Minibinder design review for a Pseudoalteromonas outer membrane beta-barrel protein

A phenylalanine on a target loop, covered by the binder's second helix, marks this site on a Pseudoalteromonas outer membrane beta-barrel domain-containing protein. The 66-residue minibinder brings a short strand and two helices to a surface of hydrophobic and acidic side chains.

Target sequence: MKLQSFAACALLPFAFNINAAENTSLPIENNLAYSVYAGITTGGDELIDLEYENGPSQSIKAGGLINLGAGAKYTFNNLWSLQTNLGYHFDSDNADNADISFSRWALDIIPYYQINDAFKVGVGITYHLNTEFEVEMGSTIDAKTSFESSAGLVASVGYQFENPNSWVELRIVSISYNADKVTLDRAFGMSINETINNVDVPSIDGNHIGLTYHYVF

Starting binder: EDARMKPTEFMMKLLRAAARHLSNKADLAVAADDDDDDDDDDSGDSIMSMRRFAAAVEAILDKYEQ

That phenylalanine is the target's Phe188. All structures and outcomes here are computed predictions, with no experiment behind them. Each step makes substitutions in the reference, the best binder so far, and is judged against it.

1. Should lysine go in place of Phe10 and arginine in place of Leu22, predicted recognition deteriorates sharply. In the first helix, Phe10 lies against target Leu47, Phe133, Phe147 and Ile204, and Leu22 against target Glu194 and Ile196. The variant cannot be placed reliably. Burying charge is a plausible cost, but the two substitutions cannot be separated.

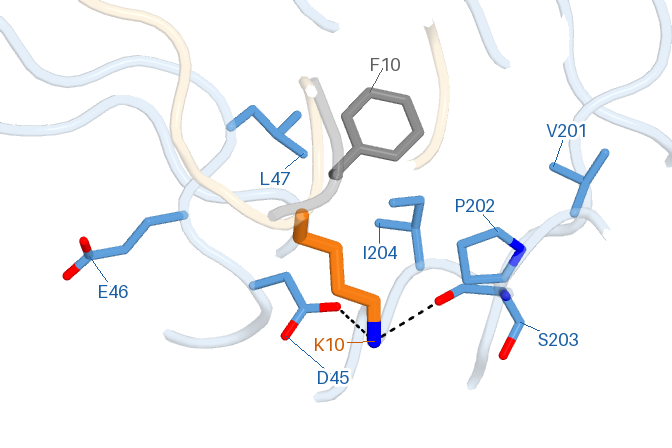
Lysine (orange) in place of Phe10 (gray), with target Leu47 and Ile204 (blue). The close-ups each come from a single predicted structure, whose polar contacts are dashed; some don't hold up in repeat predictions, and the text doesn't count them.

2. With leucine installed in place of Phe10 and methionine in place of both Ser49 and Arg52, the binder is predicted to be far inferior. In the second helix, Ser49 grazes target Met190 and Ser191, while Arg52 rests on Met190. No dependable complex emerges, so keeping position 10 hydrophobic is not enough in this combination.

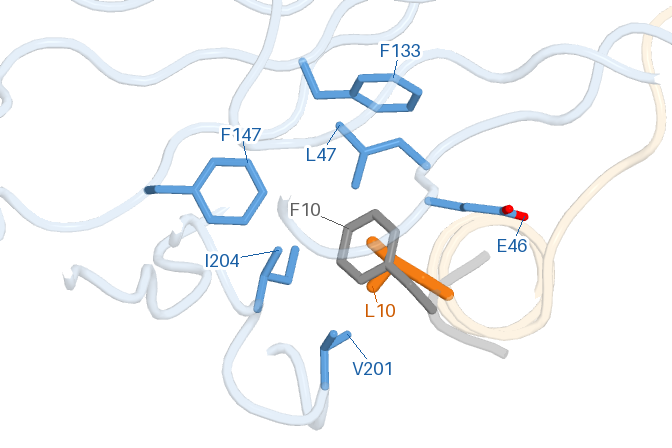
Leucine in place of Phe10, with target Leu47, Phe133 and Phe147.

3. Lysine in place of Glu1, with alanine in place of Phe10, is expected to impair binding severely. Glu1 touches target Tyr52 and hydrogen-bonds to Asn54 and Asp96. The new contacts are uncertain, though alanine would presumably leave the ring's hydrophobic patch unfilled.

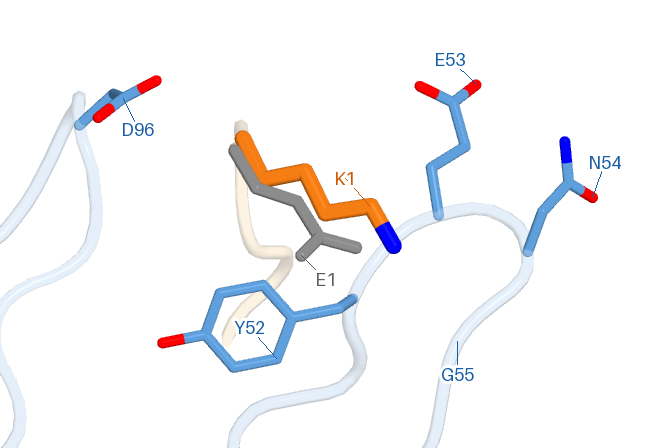
Lysine in place of Glu1, with target Tyr52, Asn54 and Asp96.

4. The form with leucine in place of Arg4, tryptophan in place of Leu14 and tyrosine in place of Ala18 is predicted to grip far less tightly. Originally, Arg4 pairs its backbone with target Glu51, Leu14 meets target Val182, and Ala18 just reaches target Ile196. Two bulky rings may crowd this helix face, but there is no reliable structure to check.

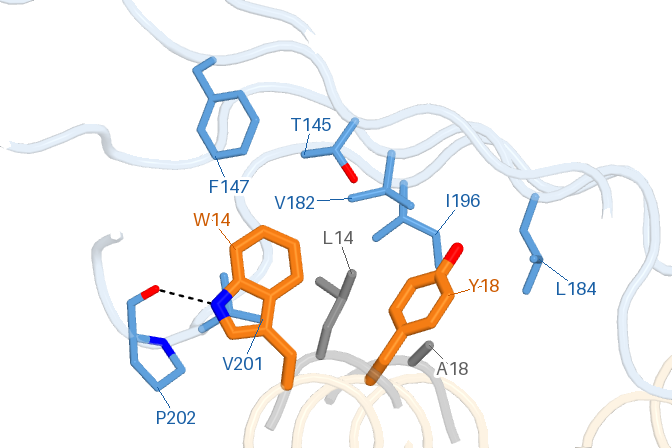
Tryptophan in place of Leu14 and tyrosine in place of Ala18, with target Val182 and Ile196.

5. With phenylalanine in place of Leu22, the modelled binder holds the target less firmly. The ring keeps target Glu194 and Ile196 and adds Leu184 and Ile192, while binder Met5 loses target Ile100. The extra bulk may shift how the binder sits, outweighing the local gains.

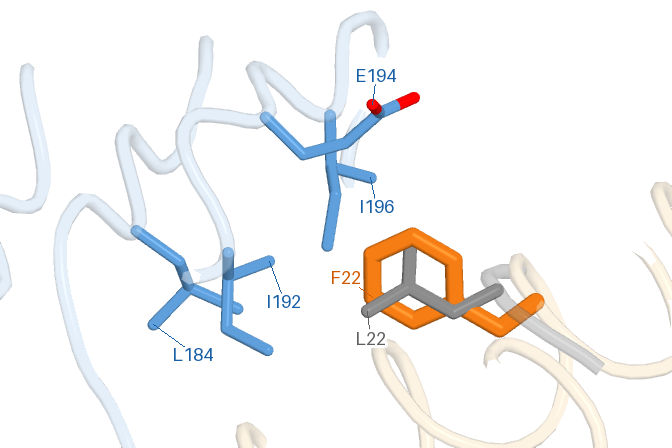
Phenylalanine in place of Leu22, with target Leu184, Ile192, Glu194 and Ile196.

6. Here methionine in place of Ala3 is examined, and predicted binding is essentially unaffected. This strand position retains target Leu50, Tyr52 and its backbone hydrogen bond to Asn97, and now reaches Asp93, Ala95 and Ile100. There seems to be room for a longer side chain, but little reward.

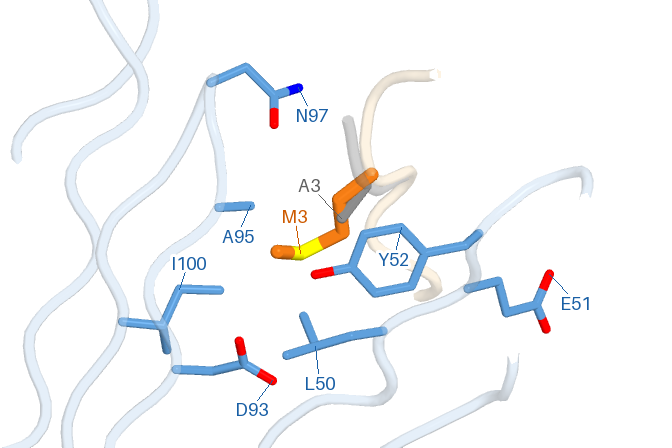
Methionine in place of Ala3, with target Leu50, Tyr52 and Ile100.

7. Should lysine alone go in place of Glu1, predicted recognition continues about unaltered. The hydrogen bond to target Asn54 goes, but the Tyr52 contact and backbone bonds to Asp96 survive the charge reversal. This points to alanine at position 10 as the main liability in step 3.

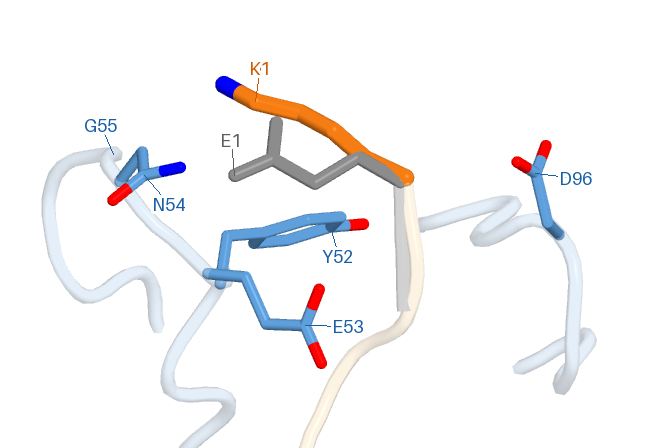
Lysine in place of Glu1, with target Tyr52, Glu53 and Asp96.

8. With histidine installed in place of Phe10, the binder is computed to be inferior. Histidine keeps target Ile204 and hydrogen-bonds to Asp45, but gives up Leu47, Phe133 and Phe147. A polar ring apparently serves this hydrophobic patch poorly, even with new contacts from binder Thr8 and Leu14.

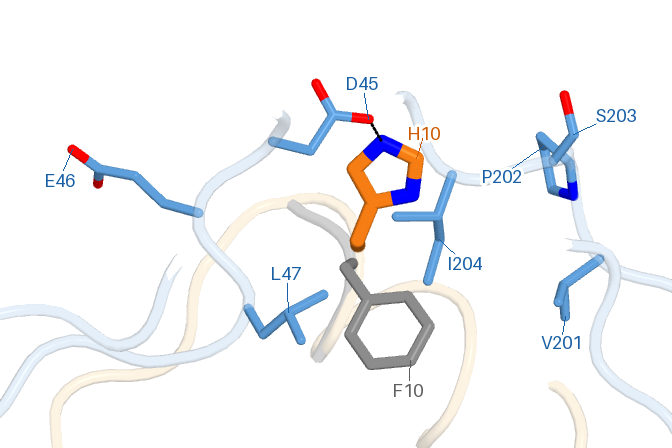
Histidine in place of Phe10, with target Asp45, Leu47 and Ile204.

9. Valine in place of Ala56 is expected to make little difference to binding. Either side chain rests against target Phe188 from the second helix, and binder Lys6 gains contact with target Asp49. Binder Phe53, Val57 and Ile60 already flank that ring, perhaps leaving valine little to cover.

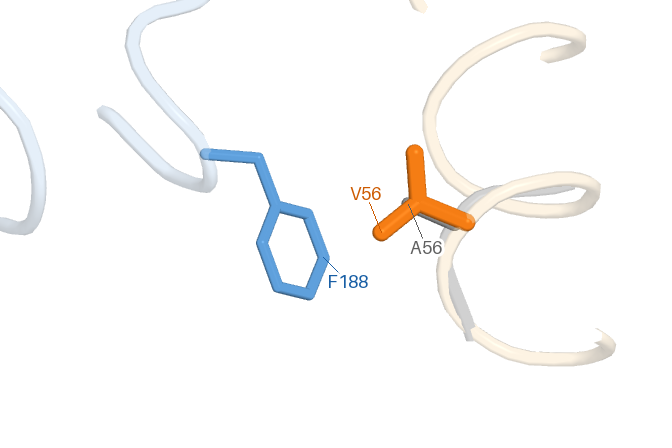
Valine in place of Ala56, with target Phe188.

10. The form with lysine in place of Ala3, serine in place of Ala18 and glutamine in place of Leu22 is predicted to grip far less tightly. Its placement is unresolved. All three add polarity near hydrophobic target residues, Leu50 for the first and Ile196 for the others, which may be the shared cost.

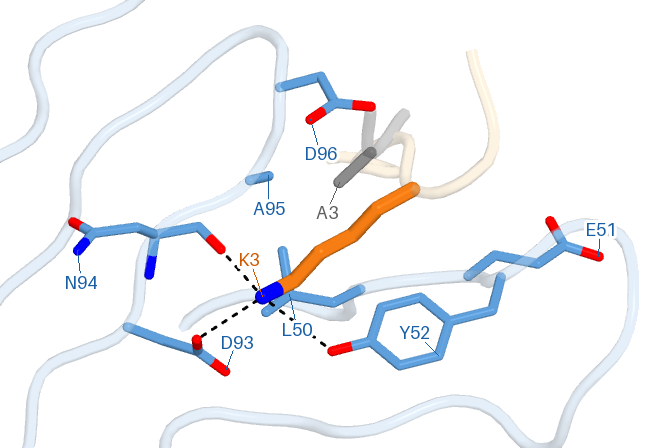
Lysine in place of Ala3, with target Leu50, Tyr52 and Asp93.

11. With leucine in place of Asp2, threonine in place of Ala3 and leucine in place of Phe10, the modelled binder holds far less firmly. Asp2 touches target Asn97 and sits near the like-charged Asp96, yet removing that charge yields no trustworthy complex here. Losing the Phe10 ring, as in step 2, is a suspect, though not isolated.

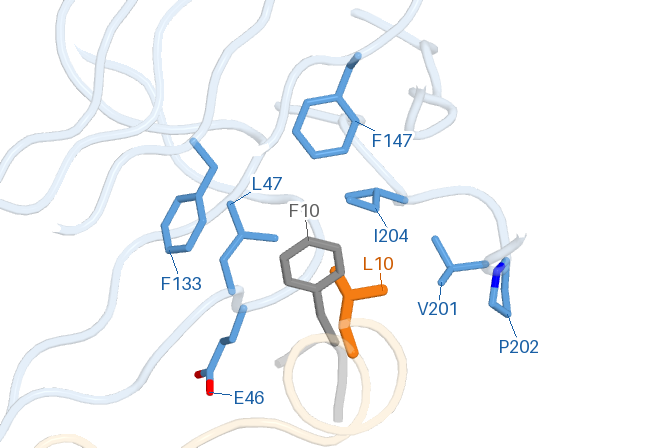
Leucine in place of Phe10, with target Leu47, Phe147 and Ile204.

12. Here leucine in place of Glu1 and serine in place of Lys6 are examined, and predicted binding is greatly diminished. Lys6 pairs its backbone with target Asp49 and lies along Glu51, while Glu1 bonds to target Asn54 and Asp96. Changing both ends may loosen the strand, but the variant's arrangement is too uncertain to tell.

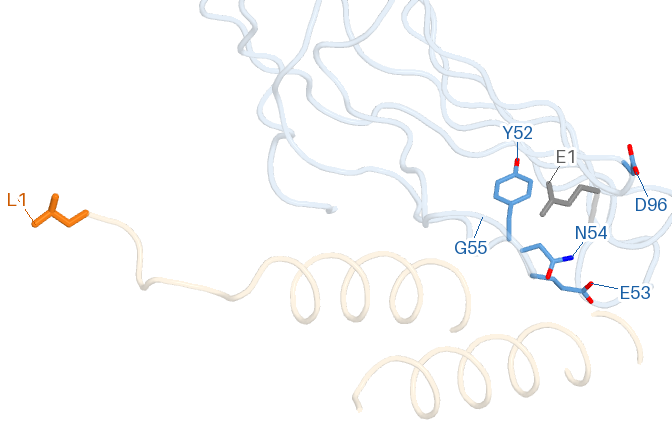
Leucine in place of Glu1, overlaid on the reference pose, with target Tyr52 and Asp96.

13. Should tyrosine go in place of Ala17, predicted recognition improves. From the first helix, alanine only skims target Val199, Asp200 and Val201. Tyrosine lies against these and Ile196, and hydrogen-bonds to the target's Asn198 backbone, while binder Leu14 gains target Thr145. The ring appears to fill unused space and offer the loop a polar partner. This design becomes the reference.

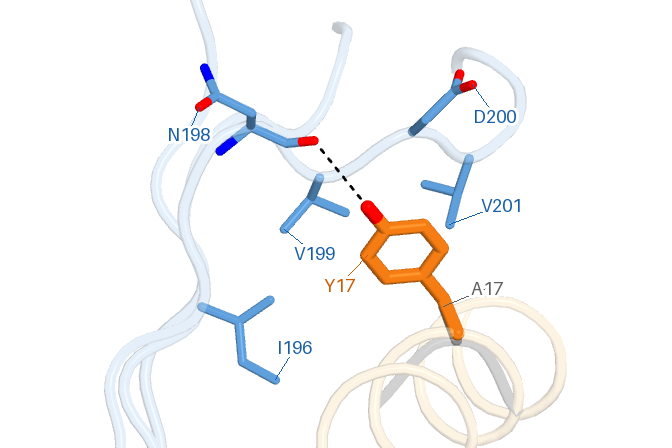
Tyrosine in place of Ala17, with target Ile196, Asn198 and Val199.

14. With aspartate installed in place of Glu1, leucine in place of Met5 and arginine in place of Ser46, the binder is predicted to be superior. Asp1 keeps target Tyr52 and Asp96 but nears the like-charged Glu53, whose backbone now pairs with binder Asp2. Leu5 keeps target Ile48, Ile100 and Met137, trading Val135 and Ile141 for Leu50. Arg46 forms a salt bridge with target Glu194, which serine hardly reaches. Any of these may contribute, and all three substitutions enter the reference.

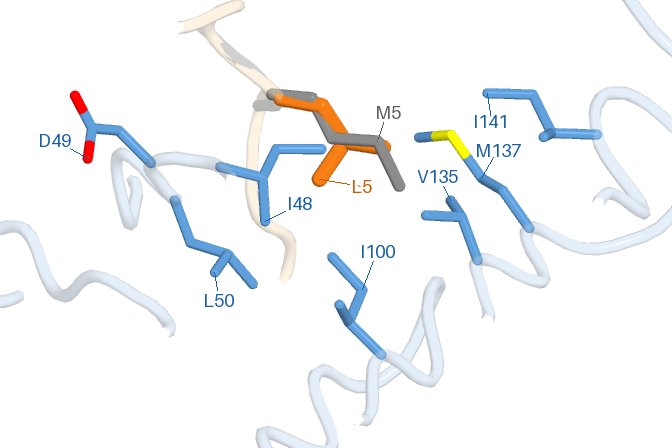
Leucine in place of Met5, with target Ile48, Leu50, Ile100 and Met137.

15. Asparagine in place of Lys13 is expected to make no real difference to binding. It keeps target Pro202 and adds Val201, suggesting that this helix position does not need a positive charge. The reference keeps lysine.

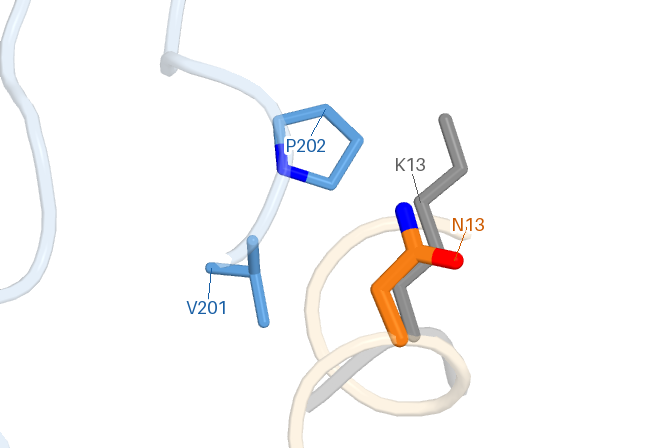
Asparagine in place of Lys13, with target Val201 and Pro202.

16. The form with tyrosine in place of Phe10 and phenylalanine in place of Met11 is predicted to grip less tightly. Tyr10 trades target Phe147 for Val201, and Phe11 adds target Ile48 to Phe133. Binder Leu14 loses target Thr145 and Val182, so the larger pair may displace the helix. A new salt bridge from binder Lys6 to target Glu51 does not compensate.

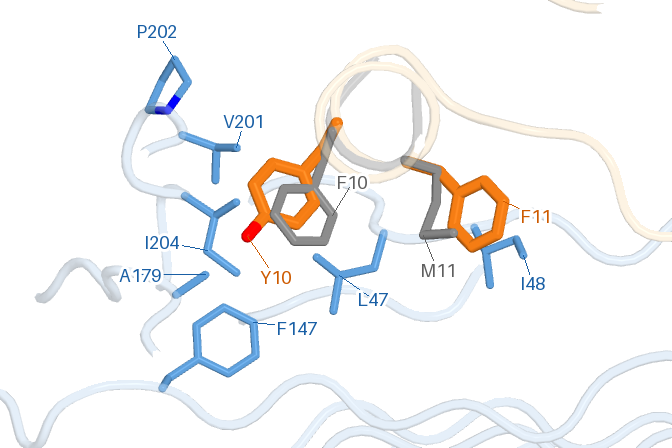
Tyrosine in place of Phe10 and phenylalanine in place of Met11, with target Leu47, Ile48 and Phe147.

17. With histidine in place of Lys6 and isoleucine in place of Ser49, the modelled binder holds more firmly. His6 preserves backbone pairing with target Asp49 and hydrogen-bonds to Glu51. Ile49 exchanges a hydrogen bond to the target's Ser191 backbone for hydrophobic contact with Ile192. Binder Arg46 gains bonds to the backbone of target Ile192 and Asn193, although binder Met50 loses target Glu194. Either substitution could explain the gain, and both join the reference.

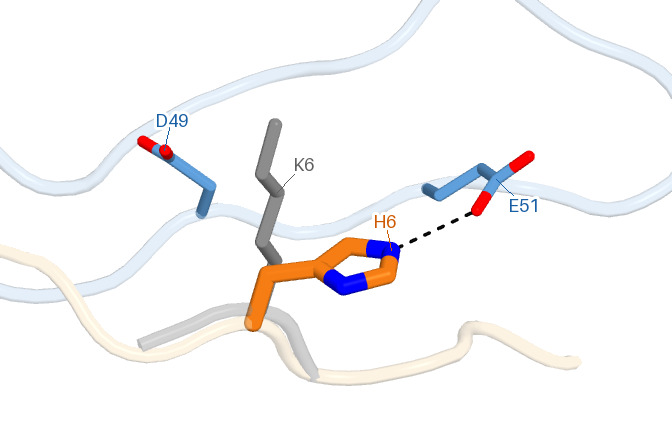
Histidine in place of Lys6, with target Asp49 and Glu51.

18. Here glycine in place of Arg4 and phenylalanine in place of Leu22 are examined, and predicted binding is diminished. Gly4 keeps the backbone bond to target Glu51, though it may make the strand more flexible. Phe22 again adds target Leu184 and Ile192, while binder Arg46 loses its bond to Ile192. The result echoes step 5, leaving glycine's share unknown.

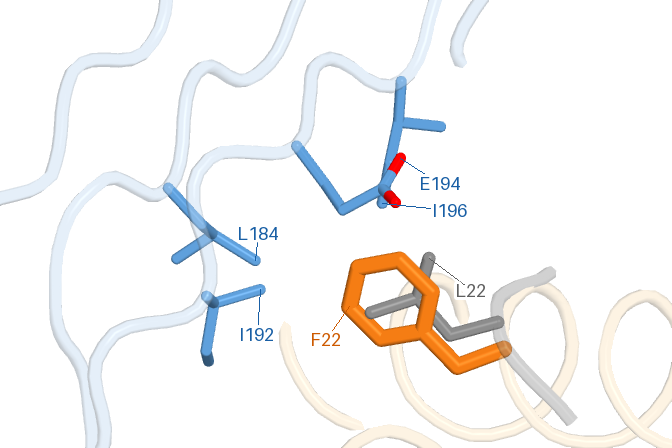
Phenylalanine in place of Leu22, with target Leu184 and Ile192.

The best design is the reference from step 17, predicted to bind far better than the start. It carries Asp1, Leu5, His6, Tyr17, Arg46 and Ile49 as its new residues.

Final binder: DDARLHPTEFMMKLLRYAARHLSNKADLAVAADDDDDDDDDDSGDRIMIMRRFAAAVEAILDKYEQ

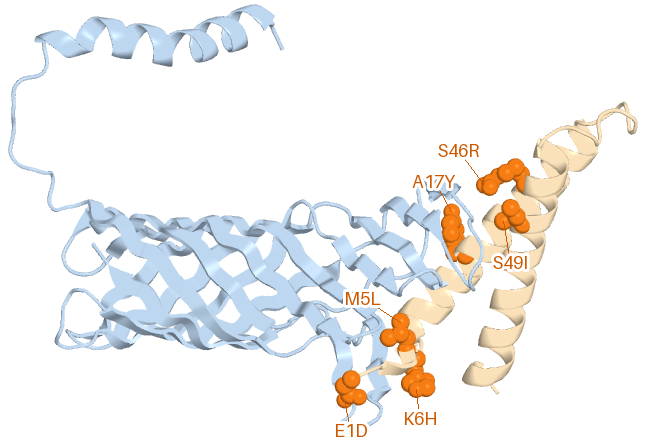
The final complex, with the target pale blue, the binder pale orange and side chains that differ from the start as orange spheres.

The predictions favor a binder strand whose backbone pairs with target Asp49 and Glu51, with a hydrophobic residue at position 5 facing target Ile48 and Ile100. In the first helix, they favor phenylalanine at 10 against target Leu47, Phe147 and Ile204, leucines at 14 and 22, and tyrosine at 17, the only gain traced to a single substitution. In the second helix, hydrophobic residues at 53, 56, 57 and 60 cover target Phe188. Arginine at 46 near target Glu194, isoleucine at 49 and histidine at 6 are supported only in combination.

The predictions disfavor replacing binder Phe10, putting phenylalanine at 22, and making positions 3, 18 and 22 polar together. Extra bulk at 3 or 56 is tolerated but brings no computed benefit.